The surface covered by the binder was a stretch of β-strands rich in threonine and valine, bordered by loops and by a helical segment near the C-terminus. It belonged to an FHA domain-containing protein from unclassified Acidobacteriota, and the sequence used may represent a single domain. The binder was a 63-residue miniprotein. All structures and effects described here were predicted, and none rests on measurement.

Target sequence: MTITITVTKGGPSSPLVYQLTQARTSIGRAGGGADIEIDDPQVSALHCAVGVTQDMVRLCDLDSANGTYLNGERVEAAELEHLTEFCLGSTWLVVTIVPKHFNVSENSI

Starting binder sequence: QKFVSFEIKGEKLYIYQLKNANLSPWEQLILSSKQFAKDYLAGKISRKEFLEYRKIVRKFFFQ

A model of the two together, with the target as the first chain:
């Protein structure tokens, strides 16, 4: 799987894209030691994590102060699908999840 | 970085290779999805357009 996270860092003119390269990637406030750092004071130091297994991508809240929101609803954990958006504090994120190999023409597109 | 572009017309997805790009359909989907996510979060694509694109891509590629 090829997995990326796009983040509204520094406003809408410069979203940043992170490609995930490890089984677990933490997301949190800048200076808190997370793998992906967000400059948002409403984000906890270690706010949430994205876990990658053989065929699943999972978002887990790490006891954040303000919660992790998926489609406007607070979640403790959720499976992520391609182009799922989620929100931490005032920061919006979109995940992309593309399976490694498939034949597009065989899907009658 | 150059990537392929794709277009949705009705319920069909059309993938167009740009010059100097010999990208597989897989690589085309990766690049197009990244650009679409960036454009959405940058405010260049409305939420309605984003959700419509997501619905079509999920239906045809991810079920």
């Amino acid at each position: 799987m090829t997995i990326t996270i796009t983040v509204t860092k520094g406003g809408p003119s410069s979203p940043l894209v992170y490609q995930l390269t490890q089984a677990r990637t933490s997301i949190g406030r800048a200076g808190g030691g997370a793998d992906i750092e967000i400059d948002d004071p409403q984000v906890s130091a270690l706010h949430c994590a994205v876990g990658v297994t053989q065929d699943m991508v999972r978002l887990c809240d790490l006891d954040s102060a303000n919660g992790t929101y998926l489609n406007g609803e607070r979640v403790e954990a959720a499976e992520l699908e391609h182009l799922t958006e989620f929100c931490l504090g005032s920061t919006w994120l979109v995940v992309t999840i593309v399976p490694k190999h498939f034949n597009v023409s065989e899907n009658s597109i | 970085q150059k990537f392929v572009s794709f277009e949705i017309k009705g319920e069909k997805l059309y993938i167009y290779q740009l010059k100097n790009a010999n990208l597989s359909p897989w690589e085309q989907l990766i690049l197009s999805s990244k650009q679409f996510a960036k454009d959405y979060l940058a405010g260049k694509i409305s939420r309605k357009e984003f959700l419509e694109y997501r619905k079509i891509v999920r239906k045809f590629f991810f079920q």

The starting design met the target with two helices. The first ran from W26, beside the target's V98 to F102, to L41, which rested on the target's T6, V7, T8 and V94. The second covered the target's L83 and presented arginines to its E81 and E85. Each round applied one or more binder mutations to the best design so far, called the current lead, and compared the two.

In round 1, S33Q was predicted to impair binding severely. The serine, on the first helix, had hydrogen-bonded to the target's H82 and packed against its T96. The variant could not be placed on the target with confidence, so there were no reliable new contacts to explain the result.

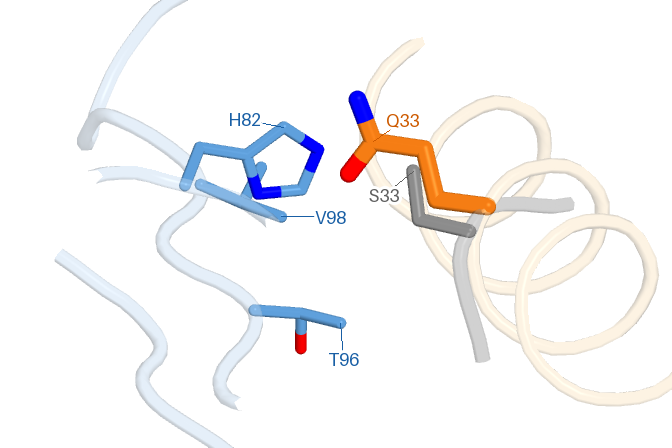
S33Q beside the target's H82, T96 and V98, with the old side chain in gray, the new one in orange and target residues in blue. Here and below, any dashes link polar atoms that lie close in one sampled model; the text counts only contacts that most of the models share.

Round 2 tested R58N, on the second helix, and the predicted effect was positive. The arginine had formed a salt bridge with the target's E81 and hydrogen bonds to its T84 and the backbone of H82. Asparagine kept the backbone bond and packed against both E81 and H82, while the binder's R54 took over the salt bridge. A compact amide may have suited this loop because a neighbouring arginine could supply the charge. The variant became the current lead.

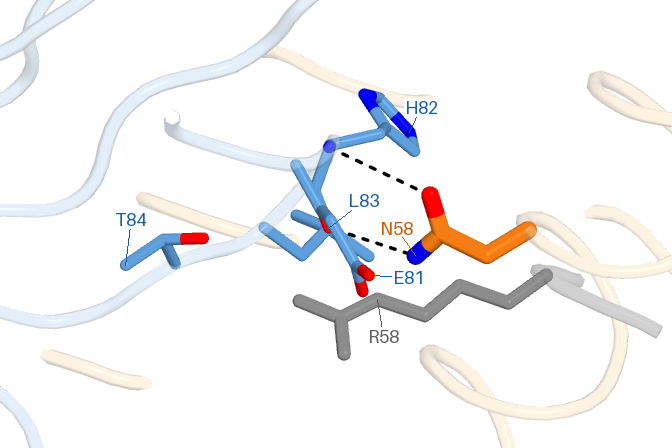
R58N with the target's E81, H82, L83 and T84.

With L41F, in round 3, the design was expected to be a much weaker binder. Leucine had lain against the target's T6, V7, T8, W92 and V94. Phenylalanine kept these and also reached P15 and L93, but the binder's R54 lost its salt bridge to the target's E81. Since broader contact did not help, the site probably depended on side-chain shape, and a rigid ring may have shifted the helices.

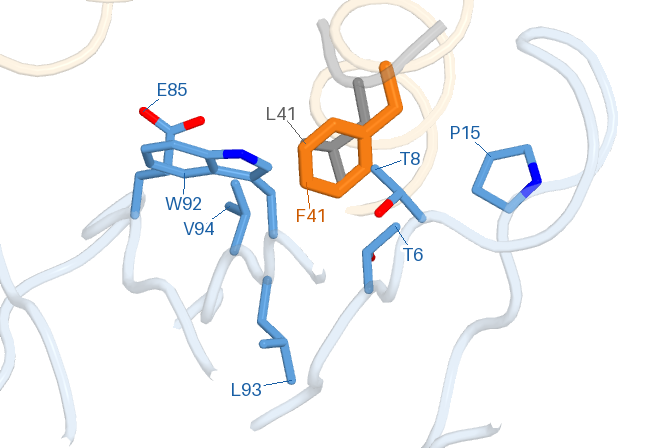
L41F among the target's T6, T8, P15, E85, W92, L93 and V94.

The mutation in round 4, L29E, was predicted to be deleterious. This first-helix leucine had packed on the target's F102. Glutamate touched both F102 and V98, but in doing so placed a charge against nonpolar side chains, where shedding water was likely to be costly. The salt bridge from the binder's R54 also disappeared.

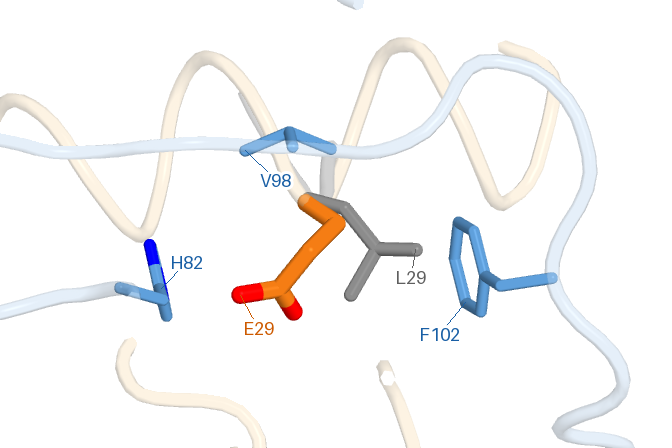
L29E near the target's H82, V98 and F102.

Round 5 introduced L41I, which was predicted to impair binding. Isoleucine retained the target's T6, V7, T8 and V94 but exchanged W92 for P15. Because the two side chains are equal in size and similarly hydrophobic, the result pointed to geometry: branching next to the backbone seemed to fit this site less well.

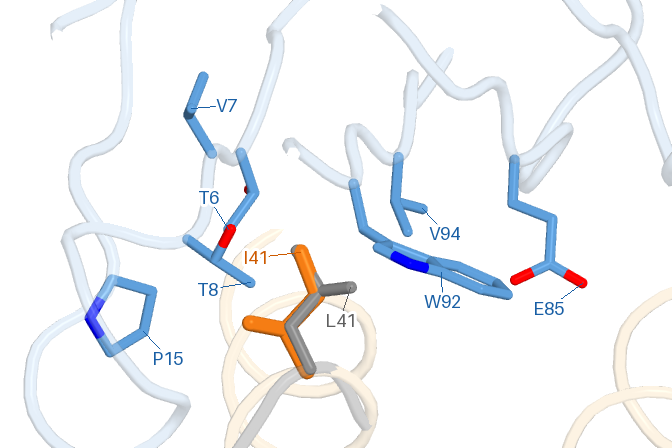
L41I with the target's T6, V7, T8, P15, E85, W92 and V94.

For Y53D, in round 6, the predicted effect was strongly negative. The tyrosine, on the second helix, had packed against the target's L83, whereas aspartate made no lasting contact with the target. A short, charged side chain probably left this hydrophobic strand residue poorly covered.

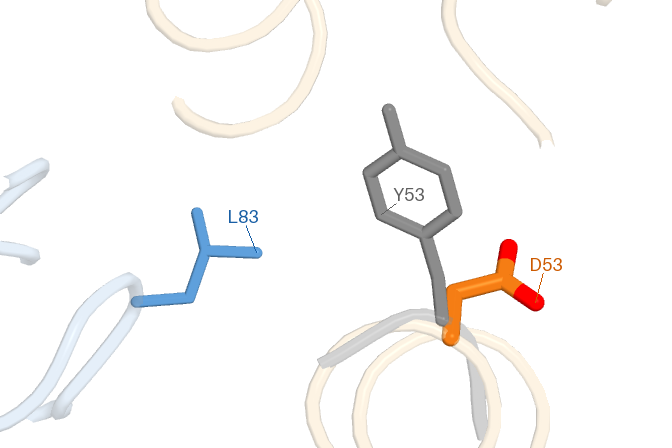
Y53D beside the target's L83.

Round 7 combined L29V+Y53R, giving a design expected to be a weaker binder. Valine still reached the target's F102, but arginine did not replace the tyrosine's packing on the target's L83. The binder's S33 lost its hydrogen bond to the target's H82, and new backbone bonds between the binder's N-terminus and the target's C-terminal tail evidently did not compensate. Uncovering L83 was a plausible cause, although the two mutations could not be separated.

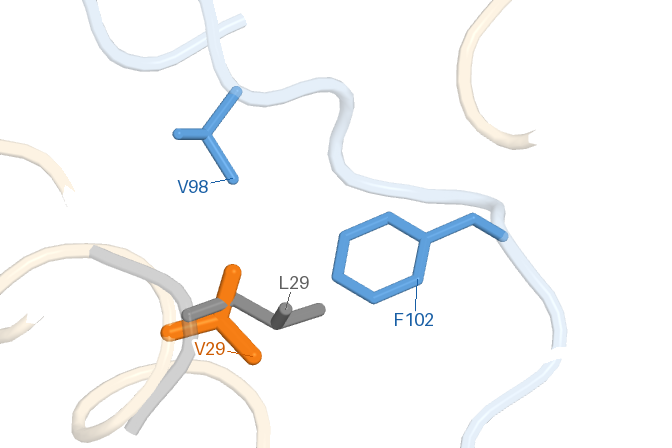
L29V next to the target's V98 and F102.

A37I, in round 8, was predicted to be highly deleterious. Alanine had sat on the target's V94, and isoleucine extended to T6 and L83 as well. However, the binder's K34, K38 and Y40 lost their packing on the target's T4, V17 and V94, respectively. The larger side chain appeared to act as a wedge where the first helix needed to lie close to the strands.

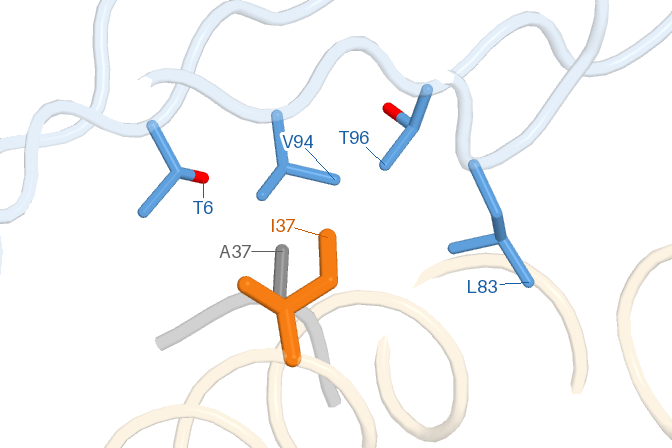
A37I among the target's T6, L83, V94 and T96.

In round 9, W26L was predicted to be neutral. Tryptophan, on the first helix, had spread over the target's V98 to F102 and reached I109, while leucine only grazed V98, P99 and K100. The contacts did not explain why so large a loss mattered so little, though they suggested that the ring was dispensable. The current lead kept its tryptophan.

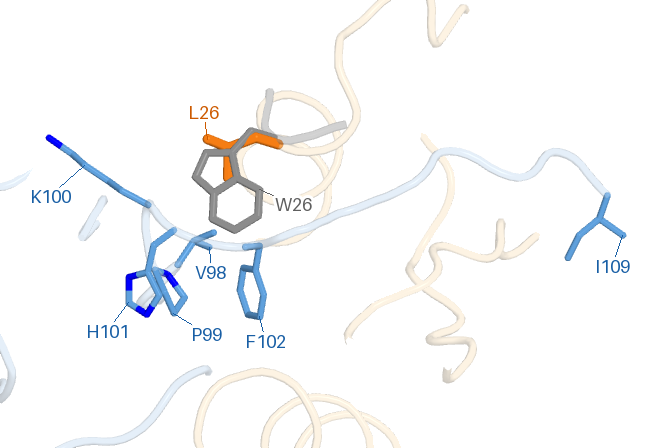
W26L with the target's V98 to F102 and I109.

The pair L41V+A42S, tested in round 10, was predicted to impair binding. Valine touched the target's T8 and P15, giving up the leucine's contacts with T6, V7, W92 and V94. Serine packed on the target's P12 as alanine had. The visible loss thus lay at position 41, although this variant alone could not assign the effect.

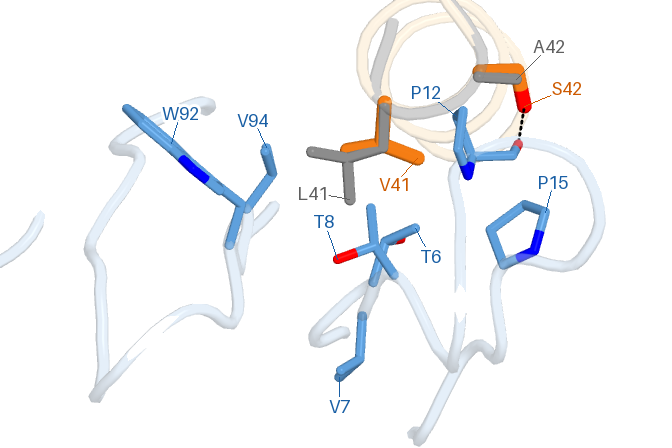
L41V+A42S with the target's T6, V7, T8, P12, P15, W92 and V94.

Round 11 applied L41V alone, and the design was expected to be a far weaker binder. Of the leucine's partners on the target, valine kept only T8 and V94, and was probably too short to fill the site. The comparison with round 10 suggested that A42S had softened the penalty, for reasons the contacts left unclear. All the replacements at position 41 were consistent with a site fitted to leucine's length and branching.

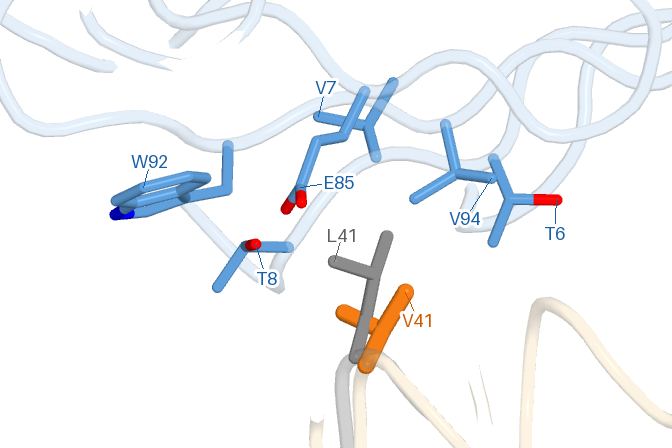
L41V with the target's T6, V7, T8, E85, W92 and V94.

The predicted effect of F36H, in round 12, was strongly negative. Phenylalanine had packed from the first helix onto the target's L83, and the variant yielded no trustworthy model of the complex. Histidine is smaller and more polar, so it may have disturbed either the cover over L83 or the binder's own core, but neither explanation could be checked.

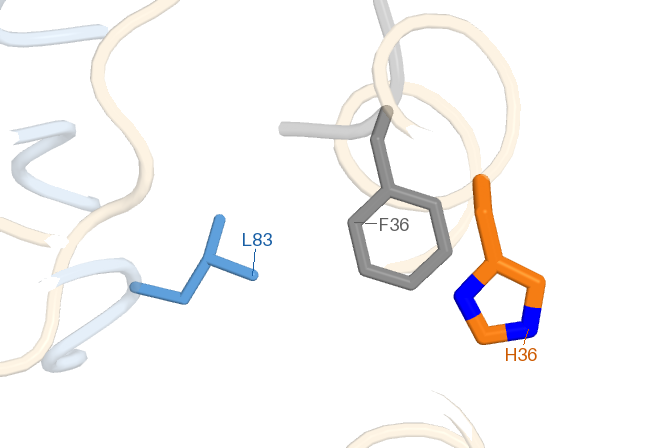
F36H beside the target's L83, with the variant laid onto the earlier design's pose.

Round 13 paired S5P+K34I, which together were predicted to improve binding. Position 5, in the binder's first strand, made no persistent target contact as either serine or proline. At position 34, lysine had packed on the target's T4, and isoleucine reached both T4 and V17. The binder's L29, K38 and R54 also gained packing on the target's V98, P15 and T84, respectively. A branched hydrophobic residue plausibly suited the threonine and valine of the strands, but an indirect contribution from proline could not be excluded. Both mutations entered the current lead.

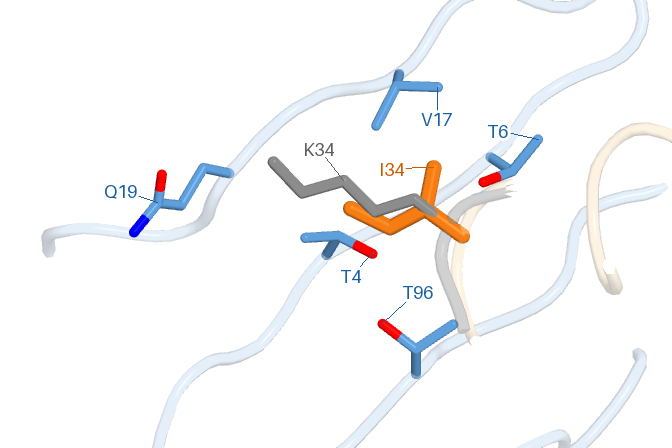
K34I with the target's T4, T6, V17, Q19 and T96.

In round 14, S33Q was applied to this new background and was predicted to be beneficial. Glutamine preserved the serine's hydrogen bond to the target's H82 and packed on H82 and V98 in place of T96. Its length apparently let it combine a polar bond with nonpolar contact. The same mutation had been strongly disfavoured in round 1, so its value evidently depended on one or more of R58N, S5P and K34I, though which was not established. It was carried forward.

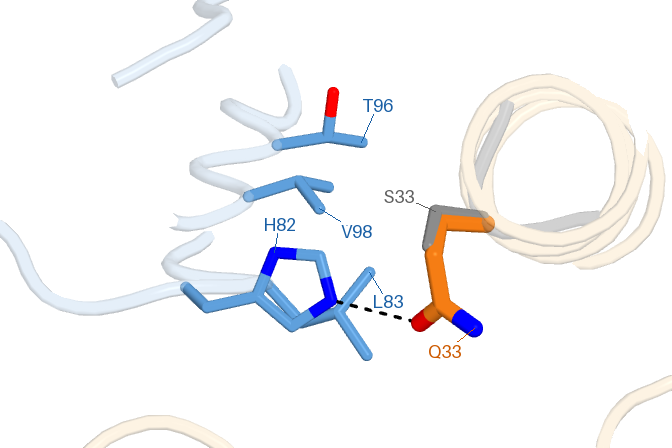
S33Q with the target's H82, L83, T96 and V98.

N58E, in round 15, gave a design expected to be a weaker binder. Asparagine had packed on the target's E81 and H82 and bonded to the H82 backbone. Glutamate lost these interactions and brought a negative charge close to E81, which it probably repelled. The adjacent binder residue V57 also lost contact with the target's H82.

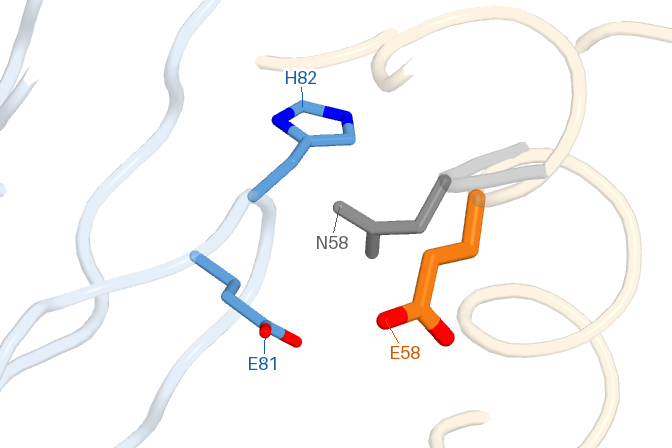
N58E facing the target's E81 and H82.

Round 16 examined R47Y, which was predicted to impair binding markedly. The arginine, on the second helix, had formed a salt bridge with the target's E85. Tyrosine made only glancing contact with that glutamate, and the binder's Y40 no longer packed against it. The acidic side chain seemed to need a positive partner, a role that a neutral ring could not fill.

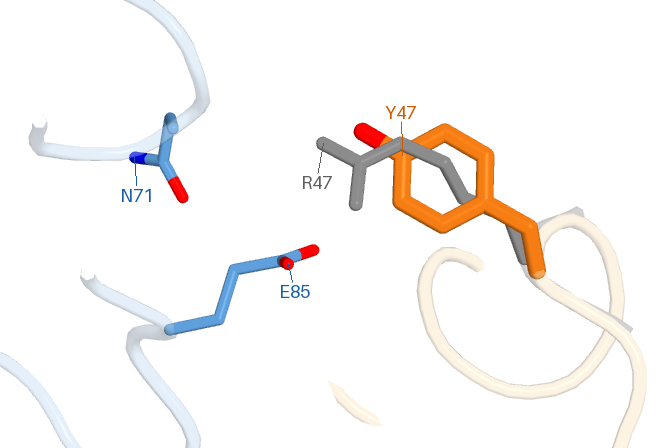
R47Y near the target's N71 and E85.

For A42W, in round 17, essentially no change in binding was predicted. Alanine, on the first helix, had scarcely reached the target's P12. Tryptophan hydrogen-bonded to the P12 backbone and packed along S13, S14 and P15. Contacts with this loop, which lay at the rim of the interface and was probably flexible, seemed to be worth little, and the mutation was not retained.

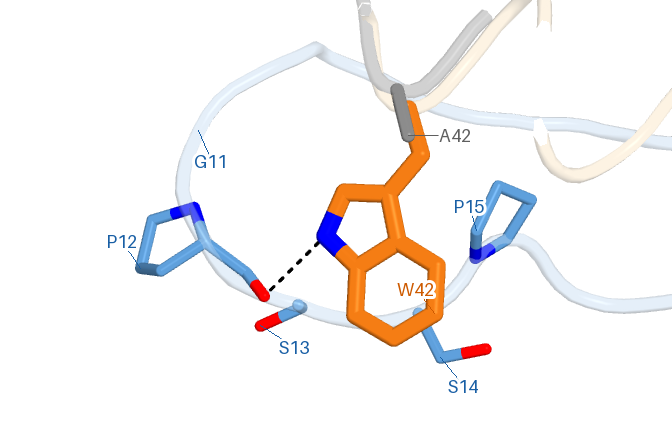
A42W along the target's loop from G11 to P15.

I34V, in round 18, was predicted to be neutral. Valine packed on the target's T4 and V17 just as isoleucine had, although the binder's Q33 lost contact with the target's V98. Either branched hydrophobic side chain appeared adequate here, and isoleucine remained in the current lead.

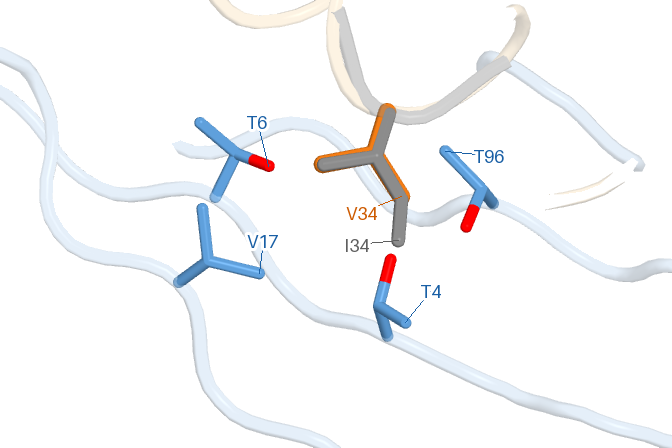
I34V with the target's T4, T6, V17 and T96.

Round 19 introduced V57Y+N58Y on the second helix, and the predicted effect was negative. Tyrosine 57 packed on the target's H82, as valine had. Tyrosine 58 touched only the target's E81, losing the asparagine's packing on H82 and its backbone hydrogen bond. That bond had also been absent with N58E, making its loss a reasonable explanation, although V57Y may have contributed.

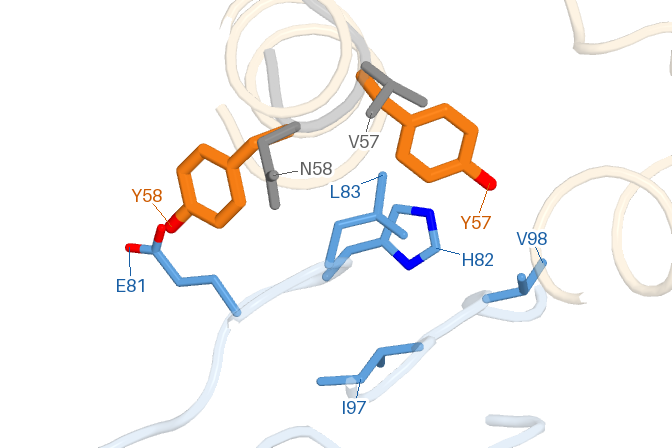
V57Y+N58Y with the target's E81, H82, L83, I97 and V98.

The best design overall was the current lead established in round 14, carrying S5P+S33Q+K34I+R58N. Its interface was modelled with confidence, and it was expected to be a much stronger binder than the starting design.

Final binder sequence: QKFVPFEIKGEKLYIYQLKNANLSPWEQLILSQIQFAKDYLAGKISRKEFLEYRKIVNKFFFQ

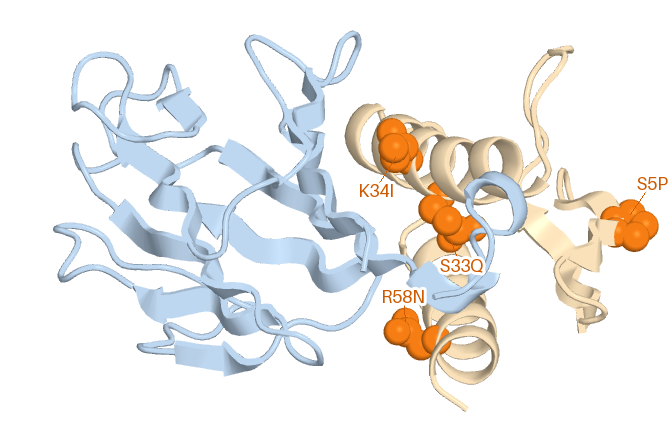
The whole final complex, with the target in pale blue, the binder in pale orange and the side chains that differ from the start as orange spheres.

Taken together, the predictions favoured a binder that laid closely fitted nonpolar side chains across the target's strands. They preferred leucine at binder position 41, against the target's T6, V7, T8, W92 and V94, and a small alanine at 37, over the target's V94. The binder's aromatic F36 and Y53 covered the target's L83, and its L29 met the target's V98 and F102. Isoleucine and valine served equally at position 34, facing the target's T4 and V17, although the gain there was seen only together with S5P.

At the polar edge, the predictions favoured arginine at binder position 47 for the target's E85 and asparagine at 58 for the backbone of the target's H82, with the binder's R54 pairing with the target's E81. Glutamine at 33, bonded to the target's H82, was favoured only once the other mutations were present. The changes to avoid were extra bulk at 37, a different shape at 41, polar or charged replacements over the target's L83 and F102, a negative charge beside its E81, and loss of the positive charge beside its E85. A large ring at binder position 26 or 42 added contacts but brought no clear predicted advantage.